Notes on a nanobody against an anti-anti-sigma factor

The target was the anti-anti-sigma factor from Allokutzneria albata, possibly one domain of it.

Target sequence: MIRLPLSGVLNMASAPEVLRRVHRAVASAPRGTCVVLDLDDVVLLAAAGLTTLVAARQFGRAVGVPVRFVCTQPRLVKLIRQCGLEDELPVHHDAPTAVRGLPPAPRSPQ

Starting nanobody, numbered, like the target, sequentially along the chain: QVQLVESGGGVVQAGGSLRLSCAASGSLSDLSVLAWYRQAPGNVRRLVAAISVEDGSTNYEDSVRGRFTISRDNAENTVSLQMNSLKPEDTAIYYCNVIRLDLEGFGLYQSWGQGTQVTVSS

Modelled complex:
Amino acid sequence: MIRLPLSGVLNMASAPEVLRRVHRAVASAPRGTCVVLDLDDVVLLAAAGLTTLVAARQFGRAVGVPVRFVCTQPRLVKLIRQCGLEDELPVHHDAPTAVRGLPPAPRSPQ
Amino acid sequence: QVQLVESGGGVVQAGGSLRLSCAASGSLSDLSVLAWYRQAPGNVRRLVAAISVEDGSTNYEDSVRGRFTISRDNAENTVSLQMNSLKPEDTAIYYCNVIRLDLEGFGLYQSWGQGTQVTVSS
């Protein structure tokens, strides 16, 4: 996997650099590699930051490189849920879970 | 904004070769990826190969690695798919696609060609 730690404020000002980092990681990823965006050092996730994360995942899906998310901050996980983005931004507790692509919320019945 | 025109499809015997071509009209940003997808009957459209405009990095589906080659000609603004050692399971409609991250709206842009049929007979 390729891990991209994000930090600070994800907003309109920081979004272009995040998208450039994602583009380079995804476009150069070896076959069978996923890209993991690590949100644990993110202080603030603004609306443009959420849009950026959605675009990053959609880009990875389109080029055949899975993009996954890691976050243990309950505040950010709750924010994503309250914005109705749980399905578009599935957030995992740790990198091993994110690499396997297991859903972070309701699973198929066992 | 970007228009795509595919050519080069047809009928070929197993073991044969075809070269697909896609002309892109309009400007491509460095954050663009050009790709070929295919859709076999009864299946969803799946990525076959992709090439980055920025640095020419390539990515292939496992079943075509070593047999298919994606390449780009900047002077003619075209992307090509050289398909060698074709198998009946390669039979599909092949689509050219441009994929771009929008740095102003922070969204994803995709544009599709019309598709070209490739049929591999046994």

Nothing here was measured in a laboratory: the structures were computed, and each effect was called from how a structure prediction model rated the interface.

The Val33Leu (CDR1) plus Asn59Asp (CDR2) variant, modelled in complex with the target, was seemingly a far weaker binder, so the starting design stayed the baseline. There, binder Val33 packed against target Phe59 and Val63, while the Asn59 side chain hydrogen-bonded to the backbone of target Val63. The new contacts could not be placed reliably. Giving residue 59 a negative charge in place of a neutral amide may have cost that bond, but the two mutations were not separated.

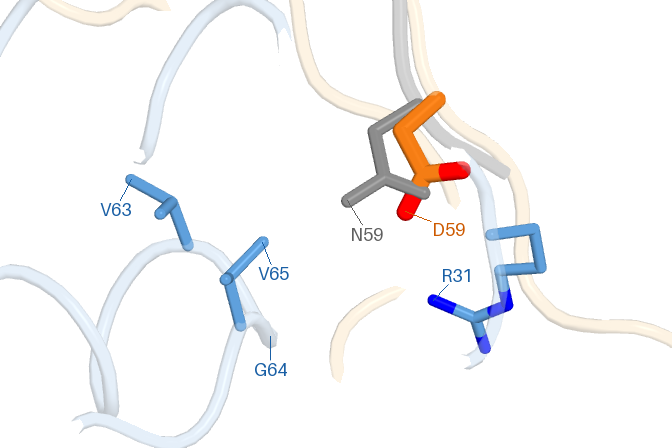
Close-up of Asn59Asp, laid onto the earlier design's pose, with the old side chain gray, the new one orange and target residues Arg31, Val63, Gly64 and Val65 blue. Only one of the repeated predictions is pictured each time, with dashes for its possible hydrogen bonds; only those that persist from model to model count as bonds in the text.

So, the Asn59Asp plus Gln110Gly variant versus the baseline: it was predicted to bind far weaker, and the baseline was kept. Gln110, in CDR3, had made only slight contact with target Ala62, whereas Asn59 held the backbone of Val63. Asn59Asp had now appeared in two poorly rated variants with different partners, which makes the added charge a plausible culprit, though not a proven one.

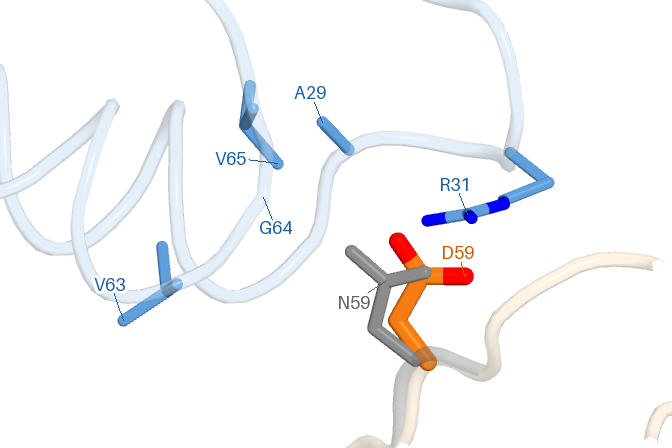
Close-up of Asn59Asp, laid onto the earlier design's pose, with target residues Ala29, Arg31, Val63, Gly64 and Val65.

Predicted affinity for the Ile99Thr plus Phe106Leu variant, both in CDR3, stayed about the same, and the mutations were not carried forward. Ile99 had packed on target Phe59, Ala62 and Val63; Thr99 kept only Phe59. Phe106 had covered Met12, Ala15, Pro16, Leu19 and Ala48; Leu106 kept Met12 and Ala15. Perhaps the hydrophobic contact that remained was enough.

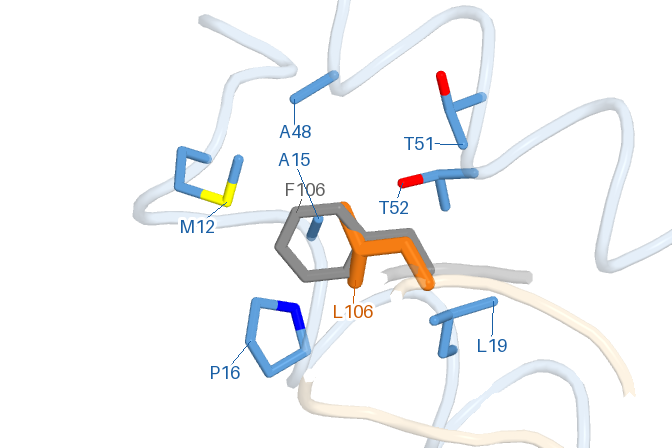
Close-up of Phe106Leu with target residues Met12, Ala15, Pro16, Leu19, Ala48, Thr51 and Thr52.

Due to Gly105Ala plus Phe106Trp, again in CDR3, the interaction was predicted to be badly undermined, and the baseline stood. Gly105 had lightly touched target Thr51, beside the broad hydrophobic contact of Phe106. The modelled interface was too uncertain to show what replaced them. Both new side chains were larger, so crowding is a possible reason.

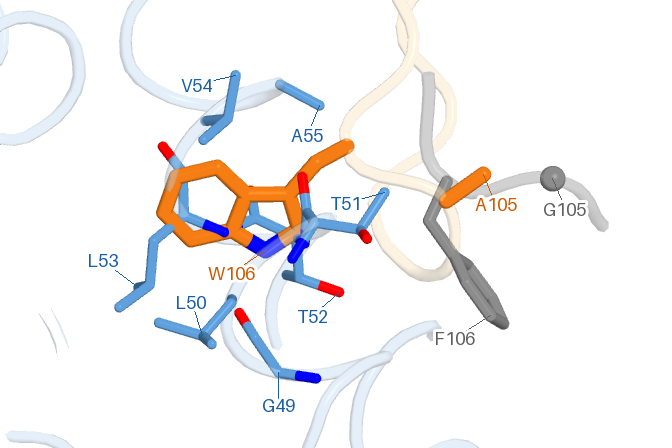
Close-up of Phe106Trp and Gly105Ala, laid onto the earlier design's pose, with target residues Gly49, Leu50, Thr51, Thr52, Leu53, Val54 and Ala55.

Asn59Ser plus Phe106Tyr yielded a binder that, compared to the baseline, was predicted to grip the target far less firmly; neither mutation was kept. Ser59 was a shorter replacement for the side chain that bonded to the backbone of target Val63, and Tyr106 put a polar hydroxyl where Phe106 had met mostly hydrophobic residues. Either change could have hurt, and the new contacts were left unresolved.

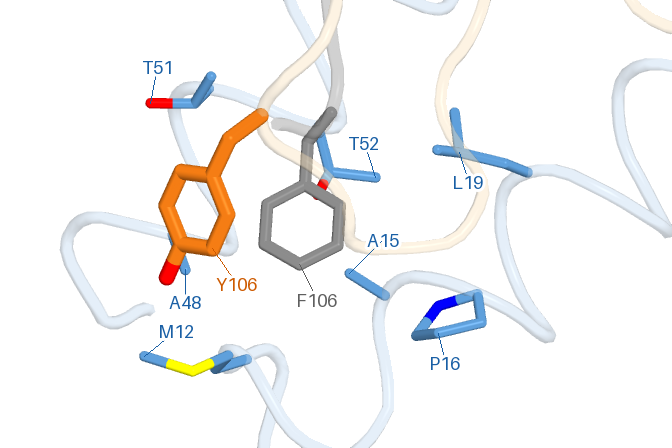
Close-up of Phe106Tyr with target residues Met12, Ala15, Pro16, Leu19, Ala48, Thr51 and Thr52.

The Glu54Leu, Ser57Thr and Leu101Tyr variant bound the target worse, probably, and the baseline did not change. In CDR2, Glu54 had formed a salt bridge with target Arg24, and Ser57 had brushed Ala27 and Ser28. In CDR3, Leu101 had packed on Leu19, His23, Ala55 and Phe59. Tyrosine's greater size and polarity may have suited that pocket poorly, but the blame cannot be divided among the three.

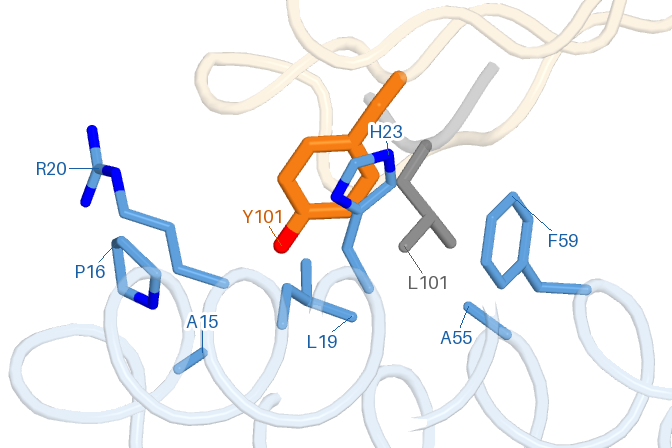
Close-up of Leu101Tyr, laid onto the earlier design's pose, with target residues Ala15, Pro16, Leu19, Arg20, His23, Ala55 and Phe59.

The Asn59Glu, Leu101Thr and Gly107Leu variant, modelled in complex with the target, was seemingly a far weaker binder and was set aside. Asn59 and Leu101 had the contacts already described; Gly107, in CDR3, had only grazed target Ala55. Thr101 was smaller and more polar than the leucine it replaced, a likely loss among hydrophobic neighbors, although Glu59 and Leu107 may have contributed.

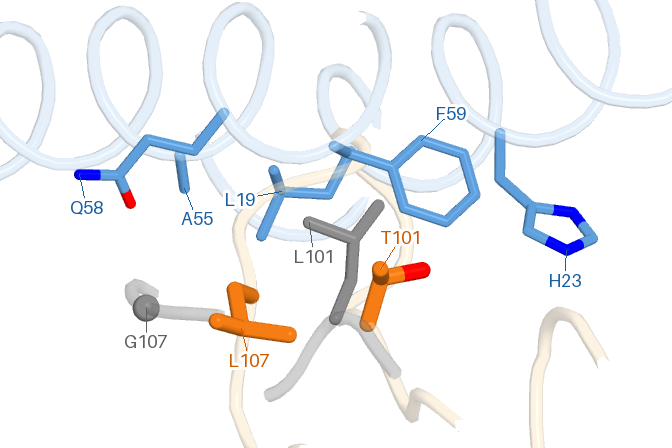
Close-up of Leu101Thr and Gly107Leu, laid onto the earlier design's pose, with target residues Leu19, His23, Ala55, Gln58 and Phe59.

So, the Leu31Ile (CDR1) plus Gly105Arg (CDR3) variant versus the baseline: it was predicted to bind far weaker, and the baseline remained. Leu31 had packed on target His23, and Gly105 had sat lightly against Thr51. Isoleucine is a modest change from leucine, so the large, charged Arg105 is the likelier problem, though this is only an inference.

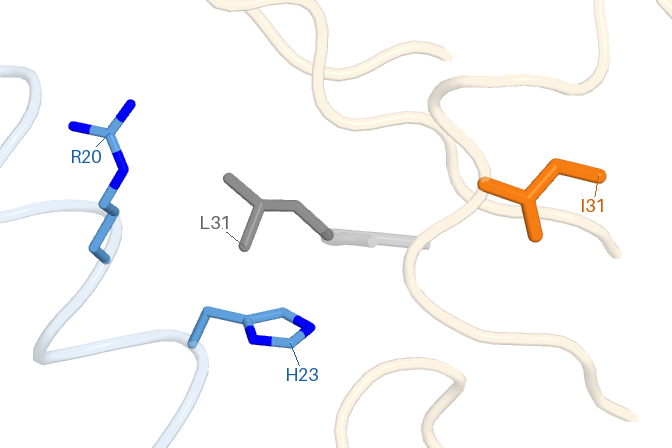
Close-up of Leu31Ile, laid onto the earlier design's pose, with target residues Arg20 and His23.

Predicted affinity for the Ser32His (CDR1) plus Ile99Leu (CDR3) variant went down sharply, and neither mutation was adopted. Ser32 had just reached target His23, while Ile99 had packed on Phe59, Ala62 and Val63. The contacts do not explain so large a drop, since leucine is as hydrophobic as isoleucine and Ser32 had contributed little.

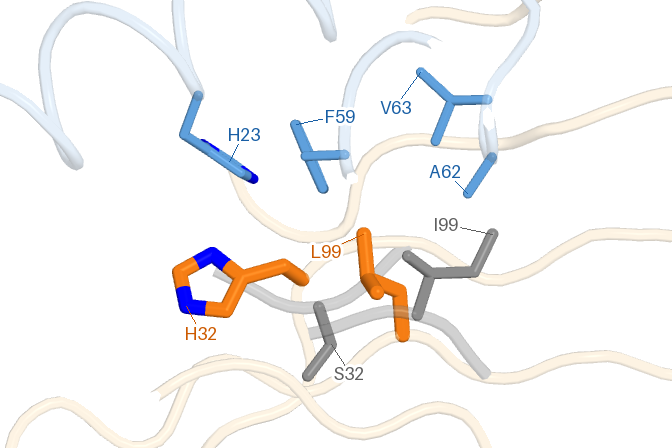
Close-up of Ile99Leu and Ser32His, laid onto the earlier design's pose, with target residues His23, Phe59, Ala62 and Val63.

Due to Ser32Gly, Asn59Tyr and Leu108Asp, the interaction was predicted to be severely undermined, and the baseline was retained. Leu108, in CDR3, had packed on target Gln58 and Phe59. A negative charge there would be a poor partner for Phe59's aromatic ring, but Asn59 had also been replaced, this time by a much bulkier residue.

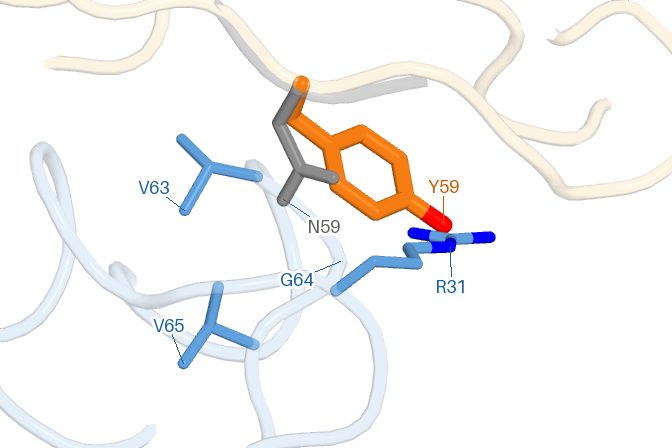
Close-up of Asn59Tyr, laid onto the earlier design's pose, with target residues Arg31, Val63, Gly64 and Val65.

Asp55Ser (CDR2) plus Glu104Arg (CDR3) yielded a binder that, compared to the baseline, was predicted to grip the target more firmly, and it became the new baseline. Neither original residue had a steady contact. The Ser55 side chain hydrogen-bonded to the backbone of target Ala27, and Arg104 lightly touched Met12 and Ala15. Glu54 lost its salt bridge with Arg24, and Phe106 let go of Ala15 and Pro16. The new bond from Ser55 may have outweighed those losses.

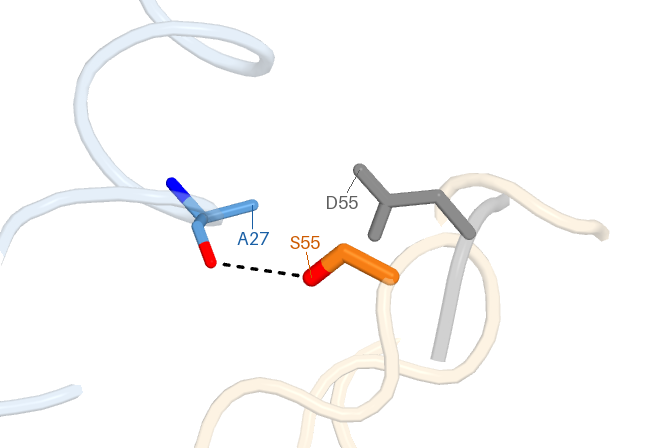
Close-up of Asp55Ser with target residue Ala27.

The Leu31Pro plus Gly105Ser variant bound the target far worse, probably, and the new baseline held. Leu31 still packed on target His23, and Gly105 lay lightly against Leu19, Thr51, Thr52 and Ala55. With so many neighbors around the glycine, even serine's small side chain may have been too much, but proline at 31 was an equally untested suspect.

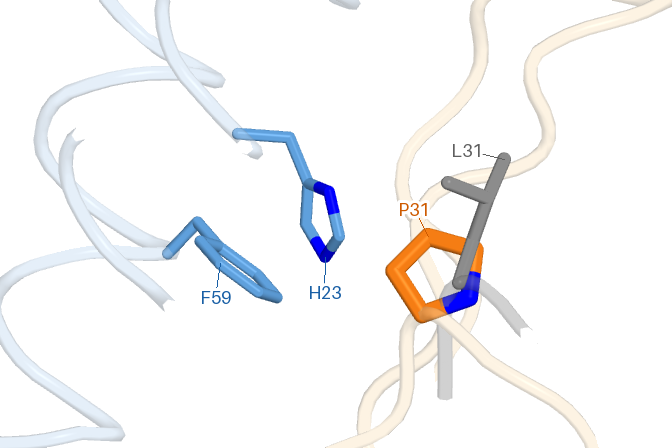
Close-up of Leu31Pro with target residues His23 and Phe59.

The Leu31Asn, Ser55Gly and Leu101Ile variant, modelled in complex with the target, was seemingly a far weaker binder, so the baseline was unchanged. Ser55Gly removed the side chain that had bonded to the backbone of target Ala27, which probably hurt. Leu31 had packed on His23, and Leu101 on Leu19, Ala55 and Phe59, so the other two mutations may also have mattered.

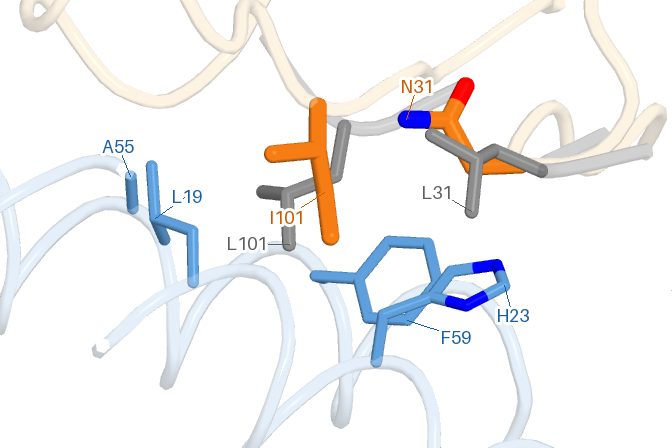
Close-up of Leu101Ile and Leu31Asn with target residues Leu19, His23, Ala55 and Phe59.

So, the Ser32Asn plus Leu108Val variant versus the baseline: it was predicted to bind tighter, and both mutations were carried forward. Ser32 had lacked a steady contact; Asn32 now lightly touched target His23. Val108 still packed on Gln58 and Phe59, as the leucine had. The Ser55 bond to Ala27 was absent from this model, so the contacts account for the gain only in part.

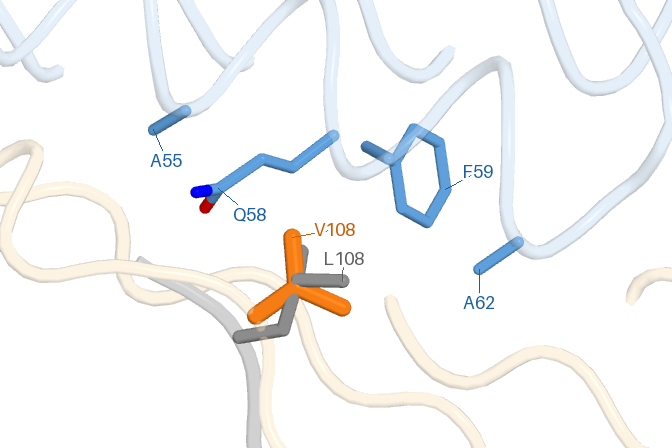
Close-up of Leu108Val with target residues Ala55, Gln58, Phe59 and Ala62.

Predicted affinity for the Leu31Tyr, Leu103His and Arg104Leu variant went down sharply, and the baseline stayed in place. Leu31 had packed on target His23 and hydrogen-bonded to it through its own backbone. Leu103, in CDR3, had packed on Pro16, Leu19 and Arg20, while Arg104 had made light contacts. The more polar His103 may have been a poor substitute for leucine, but the mutations were not tested apart.

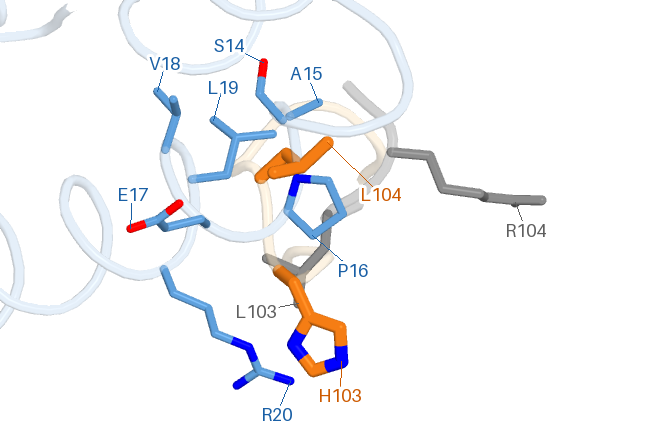
Close-up of Leu103His and Arg104Leu, laid onto the earlier design's pose, with target residues Ser14, Ala15, Pro16, Glu17, Val18, Leu19 and Arg20.

Due to Asp30Gly (CDR1) plus Leu101Met (CDR3), the interaction was predicted to be heavily undermined, and neither mutation was kept. Asp30 had only skimmed target His23, and Leu101 had packed on Leu19, Ala55 and Phe59. Methionine is also hydrophobic, so the contacts do not explain the size of the drop.

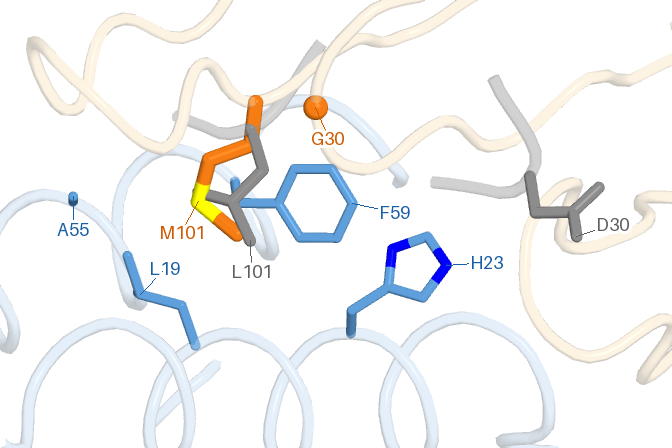
Close-up of Leu101Met and Asp30Gly with target residues Leu19, His23, Ala55 and Phe59.

Ser29Asp, Leu31Val and Val33Ala, all in CDR1, yielded a binder that, compared to the baseline, was predicted to grip the target more firmly, and it became the new baseline. Asp29 made no steady contact, Val31 lost both links to target His23, and Ala33 only lightly touched Val63. Meanwhile the unchanged Asn32 hydrogen-bonded to His23 and packed on it and on Phe59. Smaller side chains at 31 and 33 may have made room for this, though no single mutation can be credited.

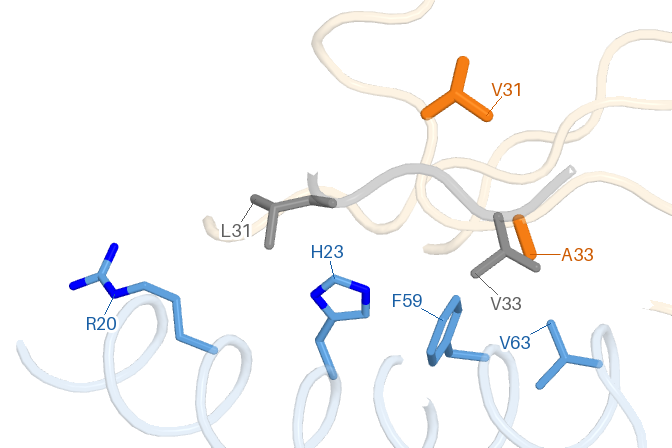
Close-up of Val33Ala and Leu31Val with target residues Arg20, His23, Phe59 and Val63.

This last variant was the best design overall, predicted to bind far better than the starting nanobody.

Final nanobody: QVQLVESGGGVVQAGGSLRLSCAASGSLDDVNALAWYRQAPGNVRRLVAAISVESGSTNYEDSVRGRFTISRDNAENTVSLQMNSLKPEDTAIYYCNVIRLDLRGFGVYQSWGQGTQVTVSS

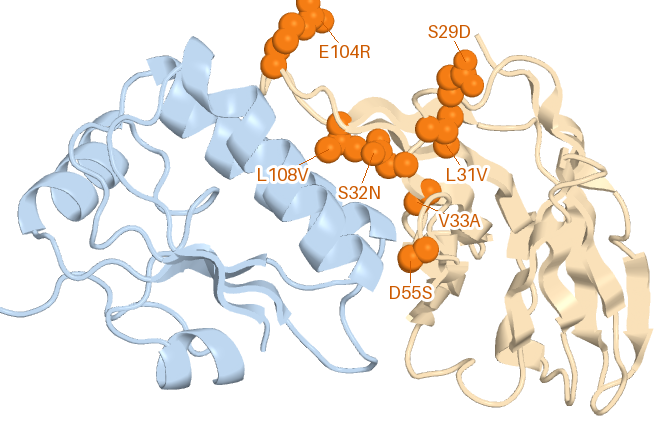
The whole final complex, with the target pale blue, the binder pale orange and the side chains that differ from the start shown as orange spheres.

What this target wants, as far as the predictions go, is a hydrophobic CDR3 set among well-placed polar contacts. Leu101 and Leu103 cover target Leu19, with Leu101 also reaching Ala55 and Phe59. Every replacement tried at either position came in a variant rated worse, so leucine is favored at both. Position 108 needs a hydrophobic side chain against Gln58 and Phe59: valine served, while aspartate appeared in a much weaker variant. Positions 99 and 106 also favor hydrophobic residues but look more forgiving, since threonine and leucine there, tried together, cost little.

Among the polar contacts, Asn59 is worth keeping for its bond to the backbone of Val63. Aspartate, serine, glutamate and tyrosine all appeared in much weaker variants, though always with other mutations. Ser55 can bond to the backbone of Ala27, and Asn32 can engage His23. Small residues at 31 and 33 are compatible with that arrangement. Gly105, whose own backbone bonds to Thr51 in the final model, is best left without a side chain: alanine, arginine and serine all coincided with large predicted losses.

The predictions therefore favor avoiding charge at 59 and 108, polar replacements at 101 and 103, and added bulk at 105. Because every variant combined mutations, these remain leads to be tested one at a time.